Biochemist: This site on RuvA, a subunit of the bacterial Holliday junction branch migration complex, mixes nonpolar side chains with acidic and basic ones. A minibinder has to cover the greasy surface without stranding charges away from water or a partner.

The target sequence is: MIFALEGKIVSKSPVEVVVDVGGIHYLVNIPVTVYEKLGDVGANVKLYIYLIVREEEIYLYGFSSIEERDFFKLLISVSGIGPKMAQTIMSGMSVEELKNSIIHGDVSSLVSIPGVGKKTAERVIVELRDKIAKIEFAGKPLEFISSDQVEVRNEALLALLSLGFSRQSAEKAIRTVLRENEKKEFTVEELVKQALRHITSR

The starting binder is: SREARRKLVNRHLAAAAGFLIIFEDNRARASGYDFRRADSYKARYLRLRGEFRAGQGSLAELQQLIADIRNFLQ

Structure prediction before any mutation:
């Protein structure tokens, strides 16, 4: 419903910000990692919003990027993780650090976040590892460690970029190959070949 | 760094190999490709791959091969 807010900062804290948009003041819940990126009171800000409606109340959760908002959505999809816990998790580590820890199965990094127990950390890893690996092709290269197939997918993307294809075309082609070949493990060369067929065949 | 260089080399070798496989797959369609030029790229790829396996390959020559393939694809 509300995709983004753009306005002036009225007040801020590590857990919330008030944004003046044309005289309307919105109270927006934010992770500490978003707070650290905010300018001073009175500065302009744009926040990407995830709106939650519960009974009688509307909650706004705000992020500095679409990637951060979409990661928040993934966290709340995990059984036992509500919006407040997801805000806490994203306050303890950056999205890049969280994705890396989940891909590696790094329970201890997740448990280091205040309020995150071992059971919750293991559930996050189990439920999100494959989803995050798939999303990494669409957006951001990253630091990941452990899955050979996540690294293969990123290297194939970079190979296609070196041949002069747009990121959008390369990501789309790789995504199509992976969707058509669920559960197949690829070498970088195999994935580049198959993706090139989708690009060049039009 | 040495690791970054190895990753870049492997990435470019995979890009060239993937292109050459697609080129071979399309040969039977008589698609209007310049097959003479693609065969030249194949010879360069095989030489460079062998040189890199022997620890002696030129990254500059590999990058030039990728640039030539990129221009060919336009």
């Amino acid at each position: 419903m509300i995709f983004a807010l753009e306005g002036k900062i009225v007040s801020k804290s590590p857990v919330e910000v008030v944004v003046d948009v044309g005289g309307i003041h919105y109270l927006v819940n934010i992770p500490v990692t978003v707070y650290e990126k905010l300018g001073d009171v009175g500065a302009n800000v744009k926040l990407y919003i995830y709106l939650i409606v519960r009974e009688e109340e509307i909650y706004l959760y705000g992020f500095s990027s679409i990637e951060e908002r979409d990661f928040f959505k993934l966290l709340i999809s995990v059984s036992g993780i509500g919006p407040k816990m997801a805000q806490t998790i994203m306050s303890g580590m950056s999205v890049e650090e969280l994705k890396n820890s989940i891909i590696h199965g790094d329970v201890s990094s997740l448990v280091s976040i205040p309020g995150v127990g071992k059971k919750t950390a293991e559930r996050v890893i189990v439920e999100l590892r494959d989803k995050i690996a798939k999303i990494e092709f669409a957006g951001k290269p990253l630091e990941f460690i452990s899955s050979d197939q996540v690294e293969v997918r990123n290297e194939a993307l970079l190979a296609l970029l070196s041949l002069g294809f747009s990121r959008q075309s390369a990501e789309k082609a790789i995504r199509t190959v992976l969707r058509e070949n669920e559960k197949k493990e690829f070498t970088v060369e195999e994935l580049v070949k198959q993706a090139l067929r989708h690009i060049t065949s039009r | 760094s040495r690791e970054a260089r190895r990753k870049l080399v492997n990435r470019h070798l995979a890009a060239a190999a993937g292109f050459l496989i697609i080129f071979e797959d399309n040969r039977a369609r008589a698609s209007g490709y310049d097959f003479r030029r693609a065969d030249s790229y194949k010879a360069r790829y095989l030489r460079l791959r062998g040189e890199f396996r022997a620890g002696q390959g030129s990254l500059a020559e590999l990058q030039q091969l990728i640039a030539d393939i990129r221009n060919f694809l336009q």

Structural biologist: All the structures and binding outcomes here come from computational prediction, not from measurement. Each step makes one substitution in the incumbent, the best design so far, and is judged against it.

Biochemist: For binding to the target, is R11F an upgrade or a downgrade?

Structural biologist: A large predicted downgrade. R11, on the binder's first helix, forms a salt bridge with target E155 and lies against L158 and A159. With phenylalanine there is no reliable bound arrangement. Arginine offers a nonpolar stem and a charged tip, and a rigid, neutral ring probably cannot do both jobs.

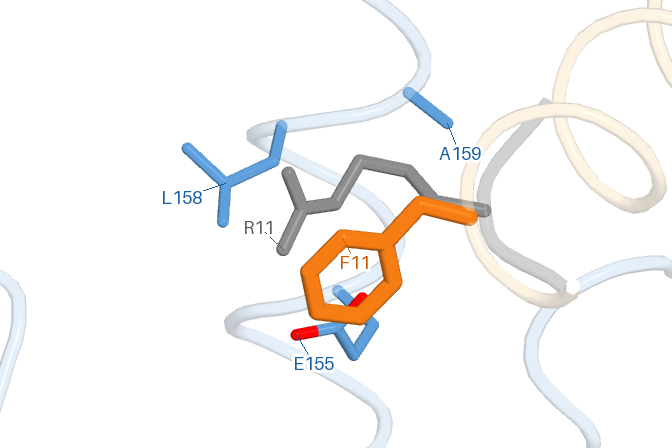
R11F near target E155, L158 and A159, with the old side chain in gray, the new one in orange and target residues in blue. These views use one predicted model apiece and draw its polar contacts as dashes; some don't hold up in repeat predictions, and the text doesn't count them.

Biochemist: Gain, loss or no change from I69W?

Structural biologist: A heavy loss, as modelled. I69, on the binder's third helix, rests against target L163, and the tryptophan variant cannot be placed with confidence. Both side chains are hydrophobic, so the likely trouble is the indole's size.

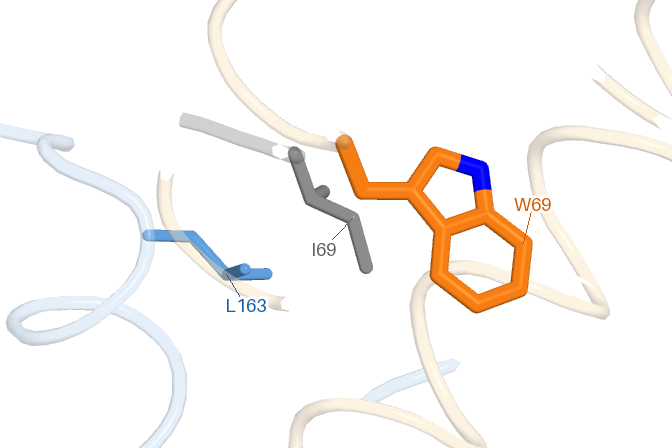
I69W beside target L163.

Biochemist: What would you expect I21D to do to binding strength, if anything?

Structural biologist: Probably strengthen it, so this variant becomes the incumbent. Both isoleucine and aspartate at this first-helix position touch target K193. No salt bridge appears at this step, but a small polar residue may suit the charged surroundings better than a branched hydrocarbon.

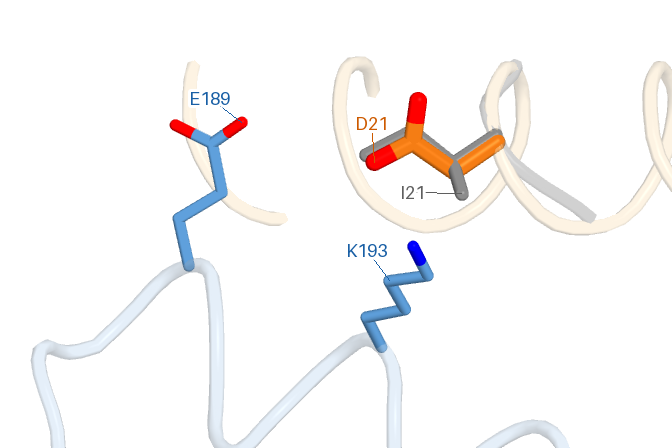
I21D with target E189 and K193.

Biochemist: How would you describe the impact of A17Y on binding?

Structural biologist: Strongly negative, by the prediction. Binder A17, on the first helix, sits against target E189. Tyrosine keeps that contact, but the binder shifts on the target, which suggests the ring is hard to accommodate in the original arrangement.

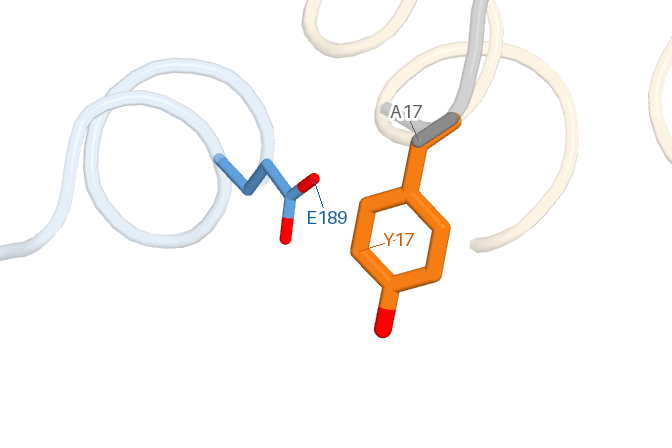
A17Y next to target E189.

Biochemist: Is K7Y an upgrade or a downgrade?

Structural biologist: A steep computed downgrade. K7, early in the binder's first helix, makes a salt bridge with target E151. Tyrosine has no positive charge to offer, which may be why no convincing complex emerges.

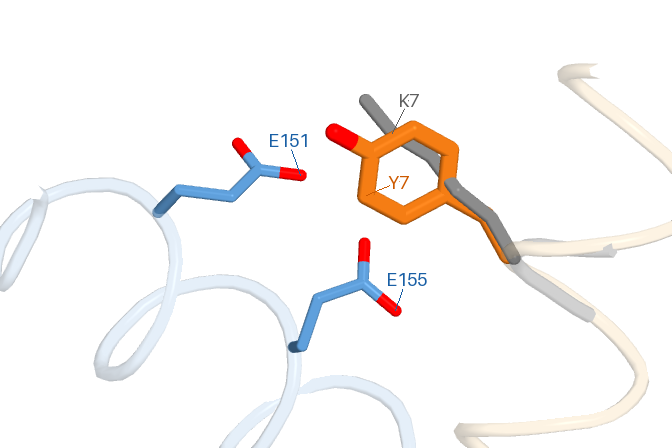
K7Y near target E151 and E155.

Biochemist: Gain, loss or no change from A15V?

Structural biologist: A large predicted loss. The methyl of binder A15 nestles against target A159 and L163, whereas the valine variant finds no dependable position. Valine branches close to the backbone, so it probably crowds a tight spot, and it is also less comfortable in a helix.

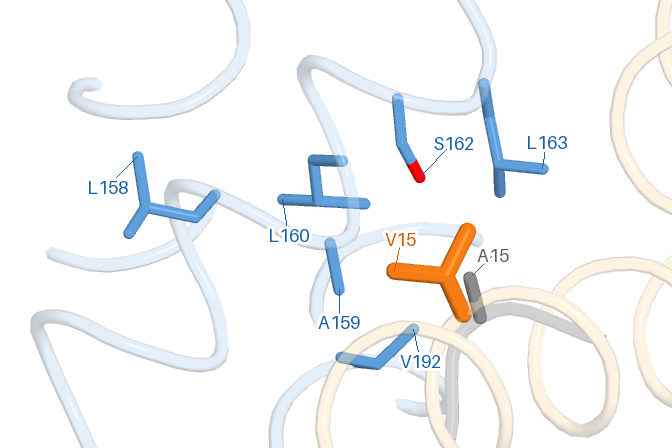
A15V among target residues including A159, L163 and V192.

Biochemist: What do you expect A17M to do to binding?

Structural biologist: Probably weaken it. Methionine touches target E189 as alanine does, while target K193 gains a contact with binder I22 and a salt bridge with binder D25. Those additions do not explain the decline, and alanine stays.

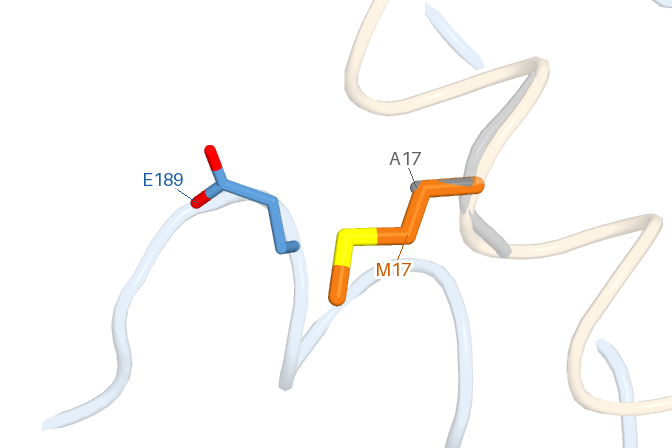
A17M beside target E189.

Biochemist: How would you describe the impact of Q56R?

Structural biologist: Negligible, in the prediction. Position 56 lies in a binder loop, where neither glutamine nor arginine keeps hold of the target. The added charge apparently has no partner, and the incumbent stands.

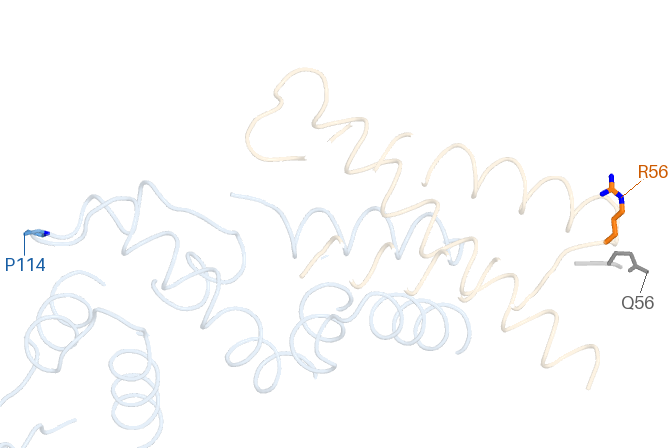
Q56R with target P114.

Biochemist: Is A54M an upgrade or a downgrade?

Structural biologist: Neither; it is computed to be a sideways move and is not kept. This position on the binder's second helix makes no lasting target contact with either side chain. Binder I22 picks up target T200, with no evident benefit.

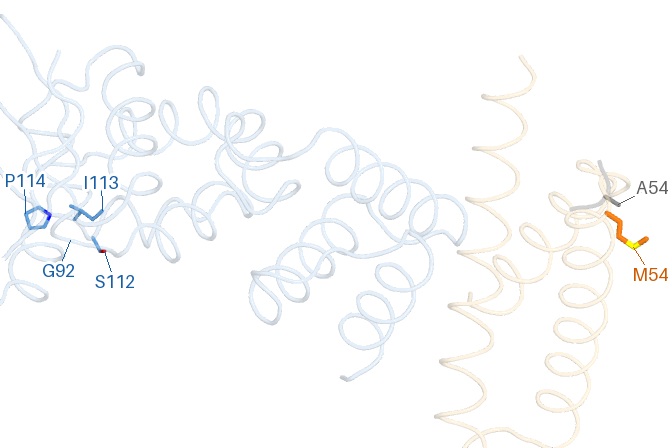
A54M with target G92, S112, I113 and P114.

Biochemist: Gain, loss or no change from A15F?

Structural biologist: A severe modelled loss. Alanine's fit against target A159 and L163 gives way to an uncertain placement of the whole binder. Phenylalanine lacks valine's branch near the backbone, so shortage of room is the simplest reading of both results.

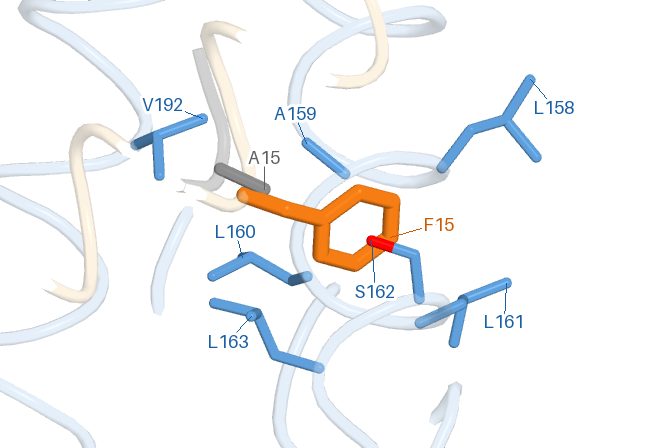
A15F amid target residues including A159, S162, L163 and V192.

Biochemist: What would you expect from F19L?

Structural biologist: Probably much weaker binding. F19, on the binder's first helix, only grazes target L196, yet the leucine variant has no trustworthy bound structure. So faint a contact does not account for that. The ring might support the binder's own fold, but that is conjecture.

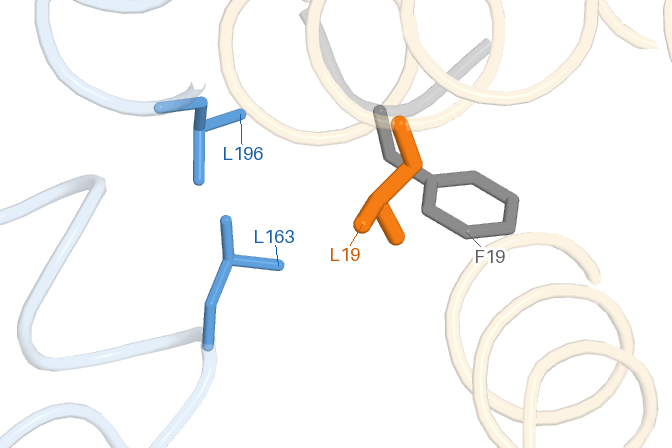
F19L near target L163 and L196.

Biochemist: How would you describe the effect of L73Y?

Structural biologist: Negative, as predicted here. Either residue on the binder's third helix meets target F165, but with tyrosine, target L163 loses binder I69 and touches binder F19 instead. The larger, more polar side chain may disturb the neighboring hydrophobic packing. The incumbent still carries only I21D.

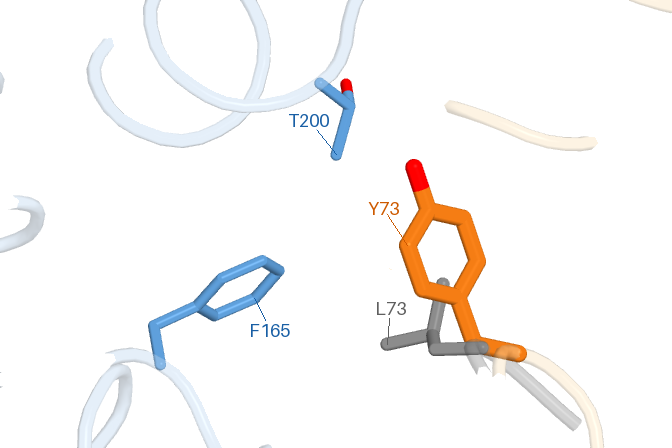
L73Y with target F165 and T200.

Biochemist: Is I22W an upgrade or a downgrade?

Structural biologist: A predicted upgrade, and it is carried forward. Binder I22, on the first helix, contacts target L196 and R197, and tryptophan extends that reach to K193. Binder D25 also gains a salt bridge with target K193, and binder I66 meets target L163. A broad indole plausibly suits a surface made of leucine and the hydrocarbon stems of basic residues.

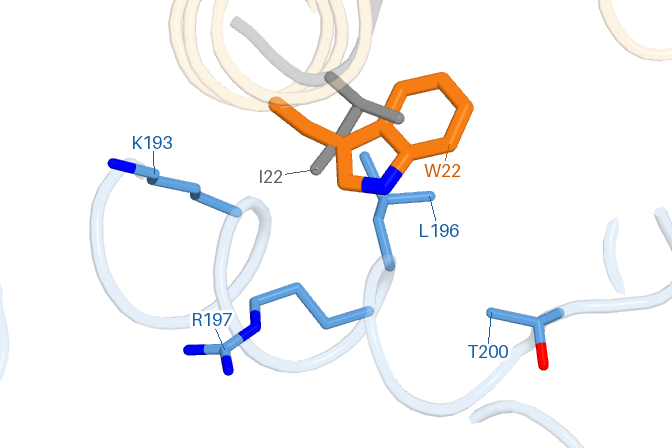
I22W alongside target K193, L196, R197 and T200.

Biochemist: On this incumbent, gain, loss or no change from Q56R?

Structural biologist: No appreciable change is predicted. The binder's loop position again has no persistent target contact before or after, so glutamine remains.

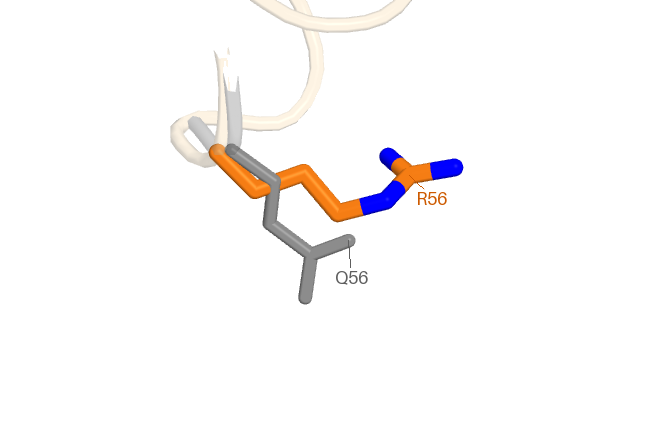
Q56R, with no target residue near enough to be drawn.

Biochemist: What would you expect A17K to do to binding strength?

Structural biologist: Probably increase it, and it joins I21D and I22W in the incumbent. Lysine lies against target E189, as alanine does, while a salt bridge that binder D21 has by now formed with target K193 disappears. Lysine shows no salt bridge of its own, but attraction to the nearby glutamate could explain why it helps where the similarly long, neutral methionine hurts.

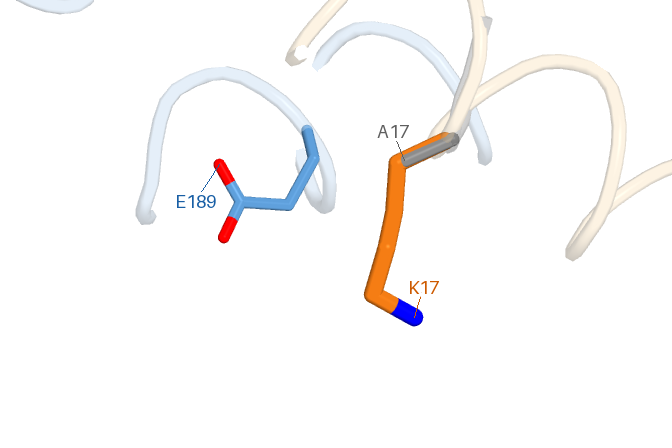
A17K next to target E189.

Biochemist: How would you describe the impact of K17Y?

Structural biologist: Negative, by the computation, so lysine stays. Tyrosine retains target E189 and adds F137 as the binder shifts. Binder L20 and D21 also reach target F137, and D21 regains its salt bridge with target K193, but binder K7 loses the one it has in the incumbent with target E155. As with A17Y, the ring seems to displace the binder, and the new contacts apparently do not compensate.

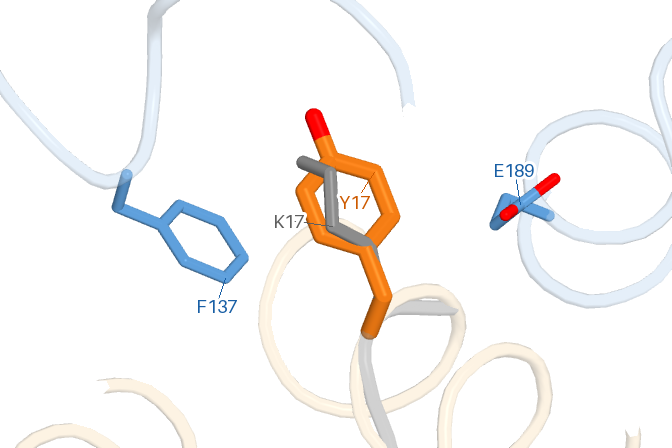
K17Y with target F137 and E189.

Biochemist: Is R11K an upgrade or a downgrade?

Structural biologist: A modelled downgrade, and arginine is retained. Lysine still covers target L158 and A159, but neither it nor binder K7 now bridges to target E155. Positive charge alone seems insufficient; arginine's longer reach and forked hydrogen-bonding tip probably matter.

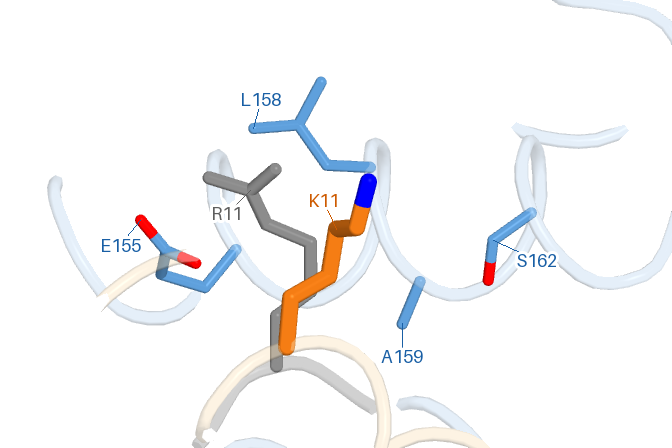
R11K near target E155, L158, A159 and S162.

Biochemist: Gain, loss or no change from D21G?

Structural biologist: Essentially no change in predicted binding, so aspartate stays. Aspartate rests on target K193, which glycine hardly reaches, while binder K17 gains a salt bridge with target E189. That bridge may offset the lost contact, or the benefit of I21D may owe more to removing isoleucine than to adding an acid.

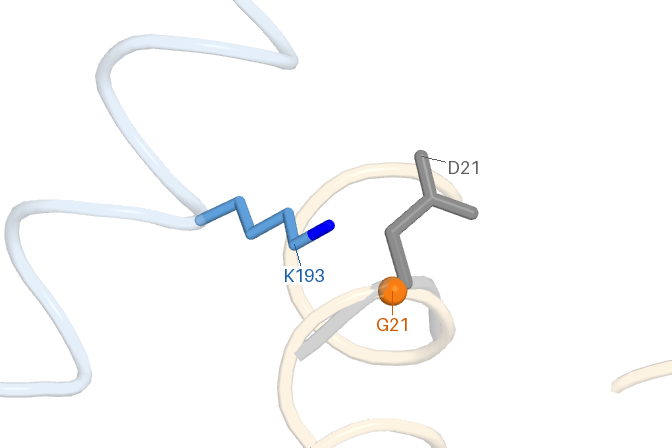
D21G beside target K193.

Biochemist: Which design comes out best overall?

Structural biologist: I21D+I22W+A17K, which has a confidently modelled interface and is predicted to bind far better than the start.

Its sequence is: SREARRKLVNRHLAAAKGFLDWFEDNRARASGYDFRRADSYKARYLRLRGEFRAGQGSLAELQQLIADIRNFLQ

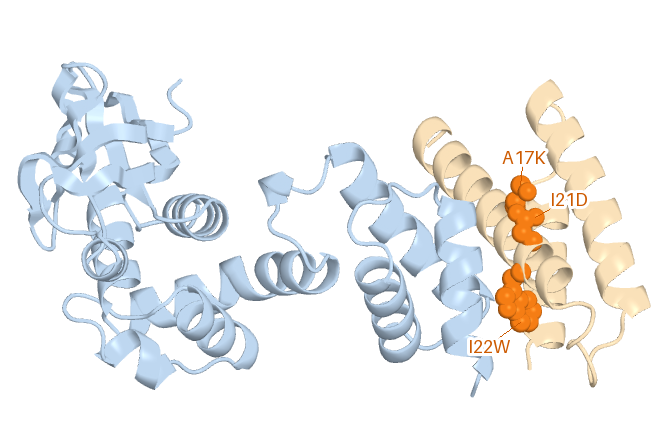
The whole final complex, with the target in pale blue, the binder in pale orange and the side chains of I21D+I22W+A17K as orange spheres.

Biochemist: So what does this target want from a binder?

Structural biologist: The predictions favor a closely fitted nonpolar center. On the binder's first helix, A15 sits against target A159 and L163, and A14 against target V188 and E189. From the third helix, I66, I69, R70 and L73 gather around target L163, with L73 reaching target F165 and R70 hydrogen bonding to the backbone of target S162. Binder A14, I66 and R70 are never varied, so their case rests on contacts alone.

Around that center, they favor complementary charges: binder K7 for target E151 and E155, arginine at binder position 11 for target E155, and lysine at 17 beside target E189. Binder D25, also unvaried, pairs with target K193. Bulk is rewarded at binder position 22, where tryptophan spans target K193, L196, R197 and T200, while position 21 does better with aspartate than isoleucine and tolerates glycine.

They argue against enlarging binder A15, putting large aromatics at 69 or 73, trading F19 for leucine, replacing the charges at 7 and 11 with rings, or placing a bulky neutral residue at 17.